User: One glutamate, on a helix of a bacterial DUF4298 domain-containing protein, draws hydrogen bonds from all along a nanobody's CDR2 loop.

That protein is the target: MKATLTIEEFPIIRDALKREMALLEAKLQLIKEEVNGFEKRFNMSSSKFIQDFEQGILGDDQAFFEWWGLVRGAIKLEEKMSKIKAVLSS

The starting nanobody is: QVQLVESGGGLVQPGGRLRLSCAASGFDFSSATMQWYRQSPGTERELVAAITHAGFLTDYGDSVKGRFTISRDNAKTTVYLEMNSLKPEDTATYYCSAKDGSRTYWGRGTQVTVSS

How do they meet?

Advisor: The glutamate is the target's E78, numbering sequentially along each chain. Binder residues T52, H53, A54, F56 and L57 all reach it. Every structure and outcome here is a model's prediction, plausible but untested. Each candidate is compared with the template, the best design so far.

User: Binder H53 hydrogen-bonds to target E25 and E78 and rests against M81. What does H53F do?

Advisor: Predicted affinity falls, and the model cannot place the binder reliably. Phenylalanine keeps a ring but loses its polar atoms, probably a poor trade beside glutamates.

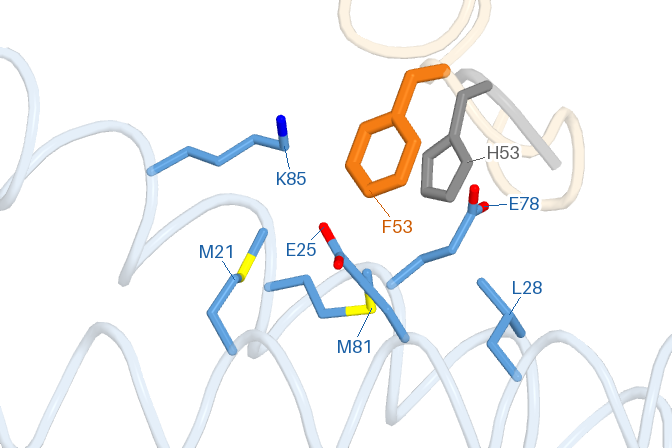
H53F near target E25, E78 and M81, with the old side chain gray, the new one orange and target residues blue. These views use one predicted model apiece and draw its polar contacts as dashes; a bond that most other predictions lack is treated as absent in the text.

User: Binder L57 touches target E79, and its backbone bonds to E78. And L57I?

Advisor: It ranks about level, so the template stays. I57 leans on target I75 while binder F56 loses that contact, perhaps an even exchange.

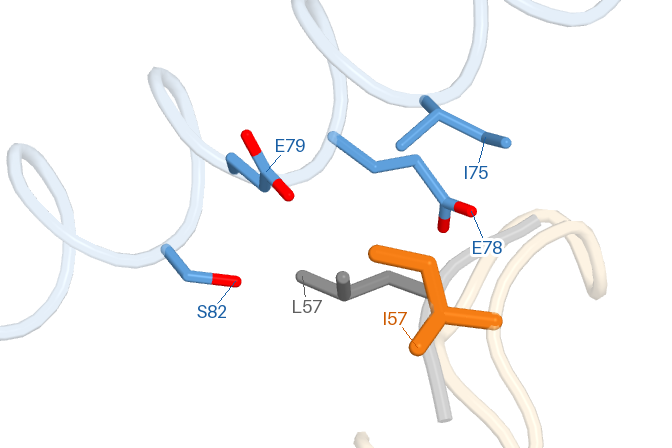
L57I with target I75, E78 and E79.

User: What about A54F? The binder's alanine touches target L28 and E78, bonding to the latter through its backbone.

Advisor: Predicted affinity rises, making this the template. The binder repositions, and F54 keeps the backbone bond while meeting target M21, E78, M81 and S82. The ring likely covers greasy surface that alanine cannot reach.

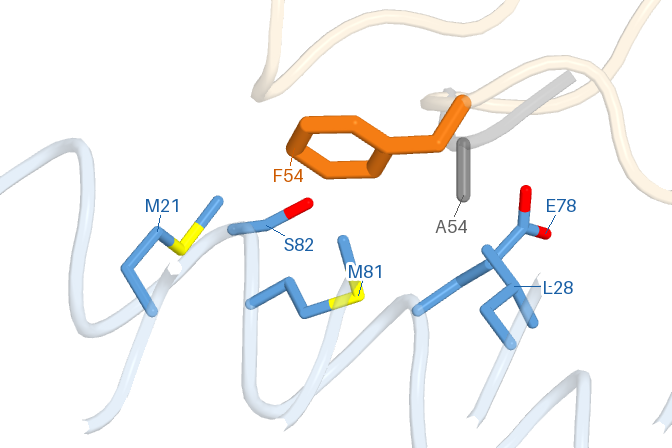
A54F with target M21, L28, E78, M81 and S82, the old binder overlaid on the new pose.

User: Binder H53 now only grazes target E78. How does H53S fare?

Advisor: It is far superior by the score and is carried forward. S53 hydrogen-bonds to target K85 and, through its backbone, E78. The binder moves again, bringing F54 against target E25 and L28. A small polar residue may let the loop settle where a ring does not.

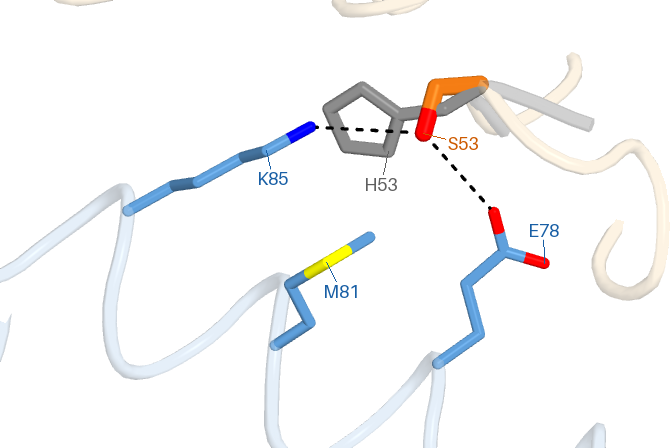
H53S with target E78, M81 and K85, the old binder overlaid on the new pose.

User: Binder F56 lies among target L28, K32, V35, A74, I75 and E78. What happens with F56W?

Advisor: Predicted affinity decreases sharply, and no dependable binding arrangement emerges. This largely hydrophobic patch seems to fit phenylalanine with little room to spare.

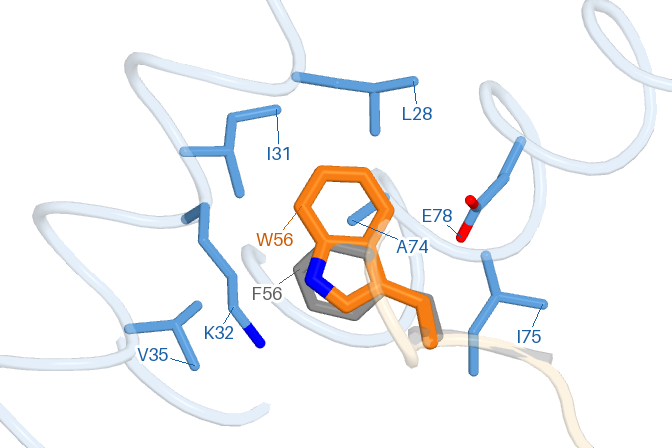
F56W with target L28, V35, A74 and I75, the variant overlaid on the earlier pose.

User: And F54W? The binder's F54 touches target E25, L28, Q29, E78 and M81, with backbone bonds to K32 and E78.

Advisor: That is expected to hurt badly. W54 keeps those neighbours, but its backbone bond to K32 gives way to simple contact, and binder F56 leaves E78. The larger ring may displace the loop.

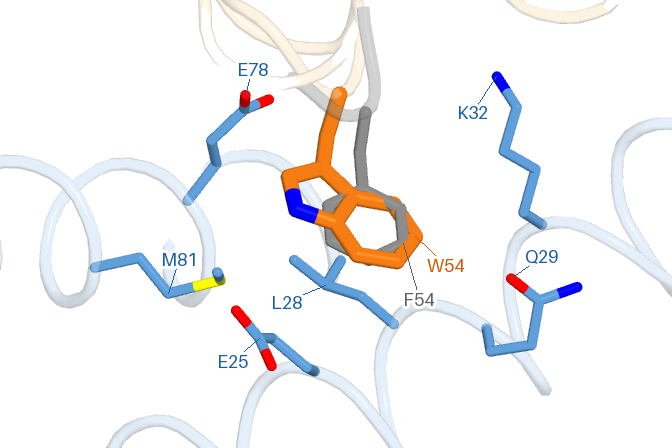
F54W with target E25, L28, K32, E78 and M81.

User: In CDR1, binder S30 has no consistent partner, and the S31 backbone bonds to target K85. What comes of S30R/S31Y?

Advisor: The pair ranks higher and joins the template. R30 forms a salt bridge with target E25. Y31 hydrogen-bonds to E25 and lies against M21, M81 and K85, while binder T58 gains a bond to target S47. The broader interface plausibly helps, though neither mutation can be credited alone.

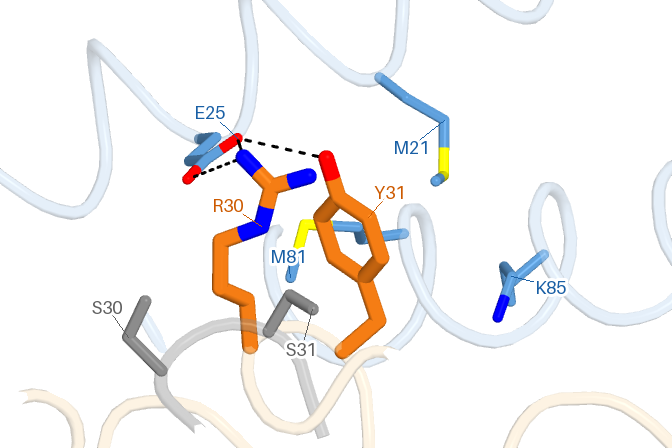
S30R/S31Y with target M21, E25, M81 and K85.

User: The binder's G55 backbone bonds to target E78, and G101 in CDR3 brushes K85, A86 and S89. What about G55M/G101D?

Advisor: Predicted affinity falls steeply, leaving the binder's placement uncertain. Glycine may be needed for a tight fit or an unusual backbone angle, but either mutation could be responsible.

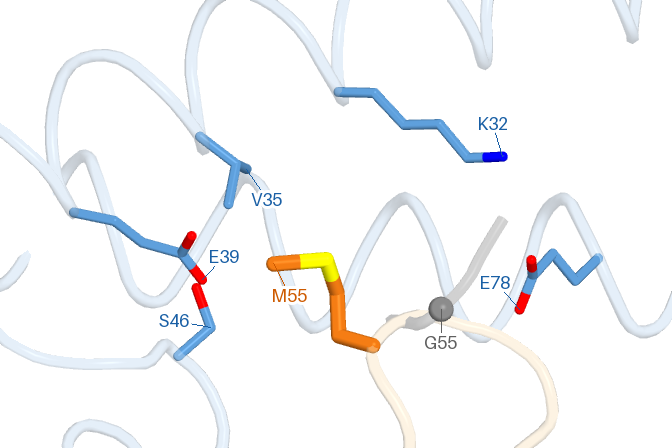
G55M with target K32, V35, E39 and E78.

User: Binder D28 is only lightly in contact with target K85. Does D28S matter?

Advisor: It is inferior by the score. S28 skims K85 too, and binder Y31 loses target M21. Aspartate's charge may complement the lysine, though the contacts explain little.

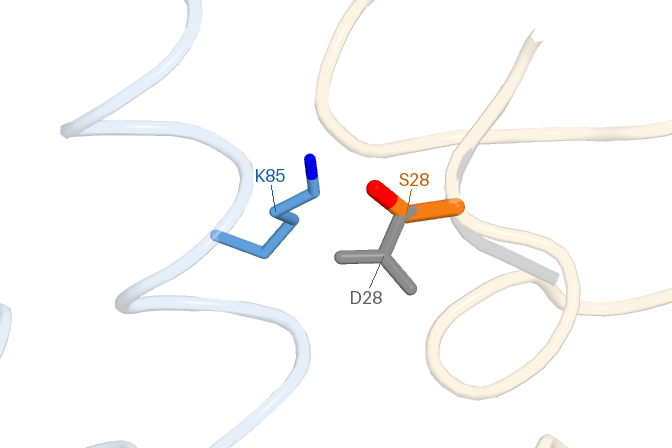
D28S with target K85.

User: And D28Y, replacing that same glancing aspartate?

Advisor: It ranks much lower. Y28 presses against target K85, but the binder loses R30's salt bridge to E25 and G55's bond to E78. Besides removing the charge, the ring may disturb better contacts elsewhere.

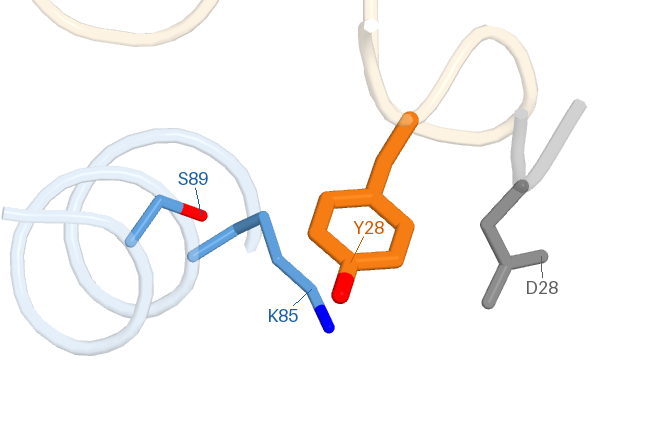
D28Y with target K85 and S89.

User: Binder R30 pairs with target E25, while F54 touches E25, L28, E78 and M81. What does R30S/F54A do?

Advisor: Predicted affinity decreases greatly, and the model finds no convincing complex. A salt bridge and a ring vanish together, so this candidate cannot separate their effects.

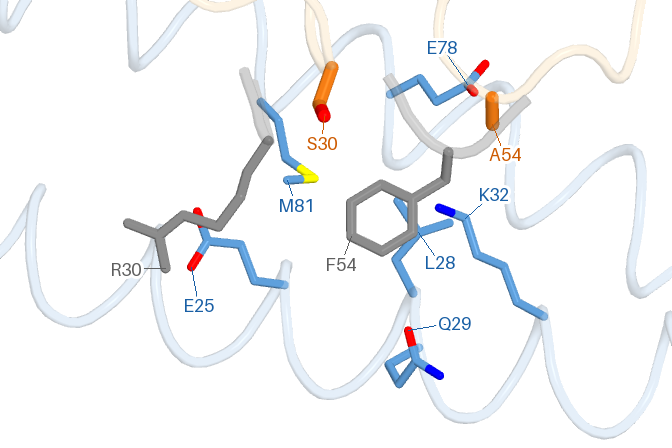
R30S/F54A with target E25, L28, E78 and M81.

User: Then F54A alone, removing that ring from target E25, L28, E78 and M81?

Advisor: It too is expected to hurt severely, again without a trustworthy placement. Losing the ring is enough by itself. Since tryptophan also ranks far lower, phenylalanine appears to be the size that fits.

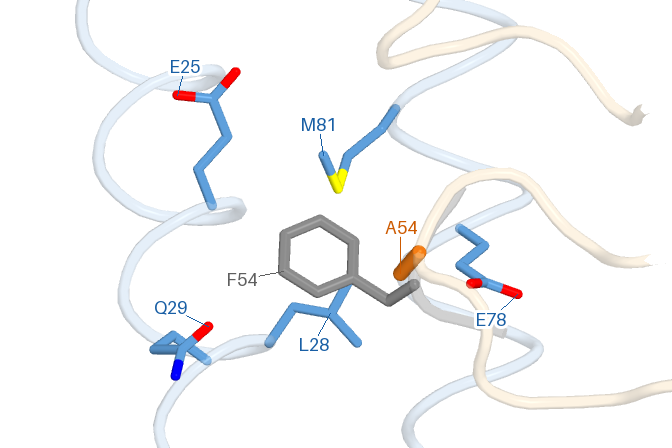
F54A with target E25, L28, Q29, E78 and M81.

User: In the current template, binder S53 makes only faint contact with target E78 and M81. How about S53Q?

Advisor: Predicted affinity increases, and the template takes on Q53. It hydrogen-bonds to target S82 and the E78 backbone while lying along M81. Glutamine probably supplies reach and polarity without a rigid ring.

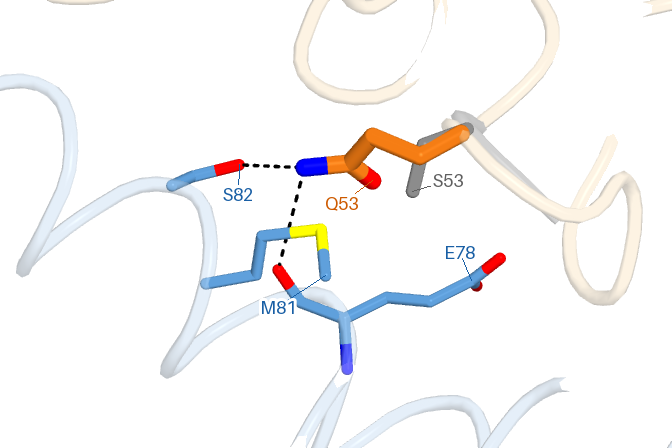
S53Q with target E78, M81 and S82.

User: What if Q53F replaces that glutamine, with its M81 contact and bonds to target E78 and S82?

Advisor: The candidate is far inferior by the score. F53 touches M81 and S82, but those hydrogen bonds disappear, as does one from binder S102 to target S89. As with H53F, a nonpolar ring seems unsuited here.

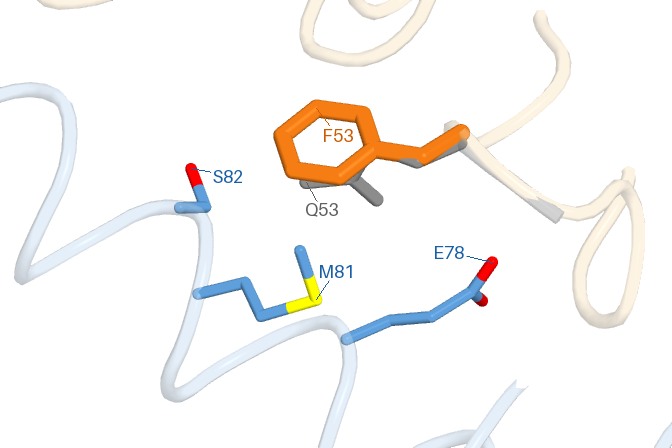
Q53F with target E78, M81 and S82.

User: Binder R30 lies against target E25 and forms a salt bridge with it. And R30M?

Advisor: Predicted affinity is essentially unchanged, so R30 stays. M30 still lies against E25, suggesting that the charge pairing is dispensable.

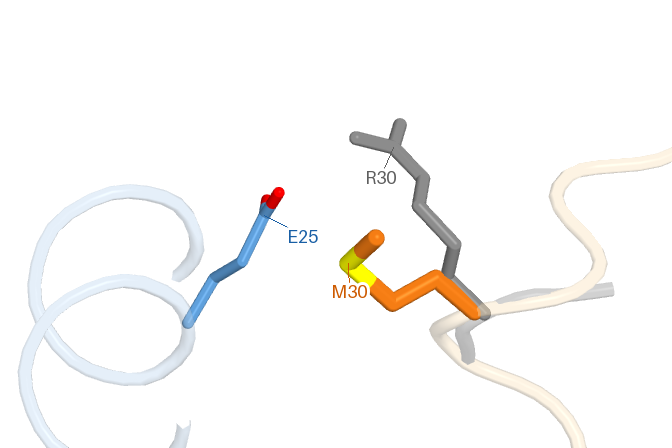
R30M with target E25.

User: What does G55H do, where the binder's glycine bonds to target E78 through its backbone?

Advisor: It ranks far lower, and the model cannot settle on a placement. Here the glycine is changed alone, which supports the idea that this spot has little tolerance for a bulky side chain.

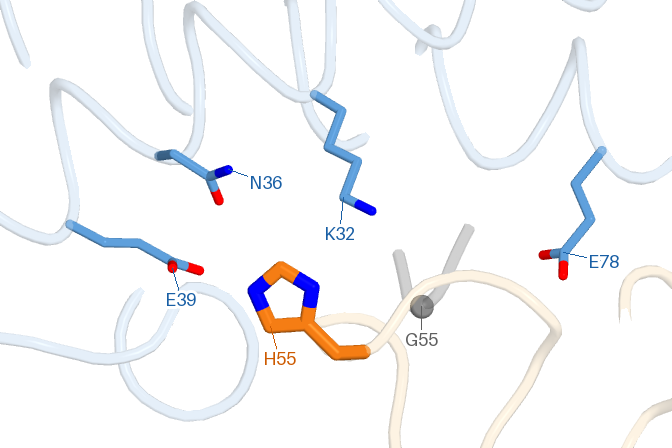
G55H with target K32, N36, E39 and E78.

User: Which design comes out on top?

Advisor: The one carrying S30R/S31Y/H53Q/A54F. It ranks far higher than the start, and its interface is predicted with confidence.

Its sequence is: QVQLVESGGGLVQPGGRLRLSCAASGFDFRYATMQWYRQSPGTERELVAAITQFGFLTDYGDSVKGRFTISRDNAKTTVYLEMNSLKPEDTATYYCSAKDGSRTYWGRGTQVTVSS

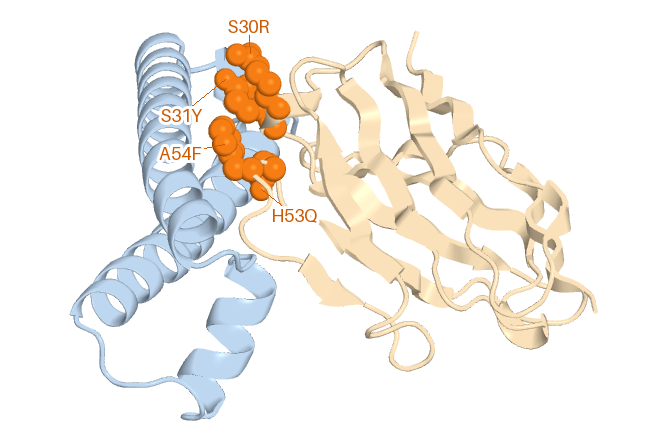
The whole final complex, target pale blue and binder pale orange, with side chains that differ from the start as orange spheres.

User: So what does this target want from a binder?

Advisor: The predictions favor a CDR2 loop that hydrogen-bonds around target E78, with phenylalanines at binder positions 54 and 56. F54 covers target E25, L28, Q29 and M81, while F56 sits among L28, I31, K32, V35 and A74. Between them, glycine is preferred at 55. Position 53 suits a polar side chain without a ring, with glutamine, which reaches target S82, the best of those tried.

In CDR1, the predictions favor Y31 over target M21, M81 and K85, together with a long side chain at 30, arginine or methionine, against E25. Aspartate is preferred at binder position 28, while 57 accepts leucine or isoleucine. CDR3 adds a salt bridge from D100 to target K85 and hydrogen bonds from S102 to S89, though neither binder residue is varied here.

The changes to avoid in the binder, by these predictions, are tryptophan at 54 or 56, alanine at 54, bulk at 55, phenylalanine at 53, and serine or tyrosine at 28.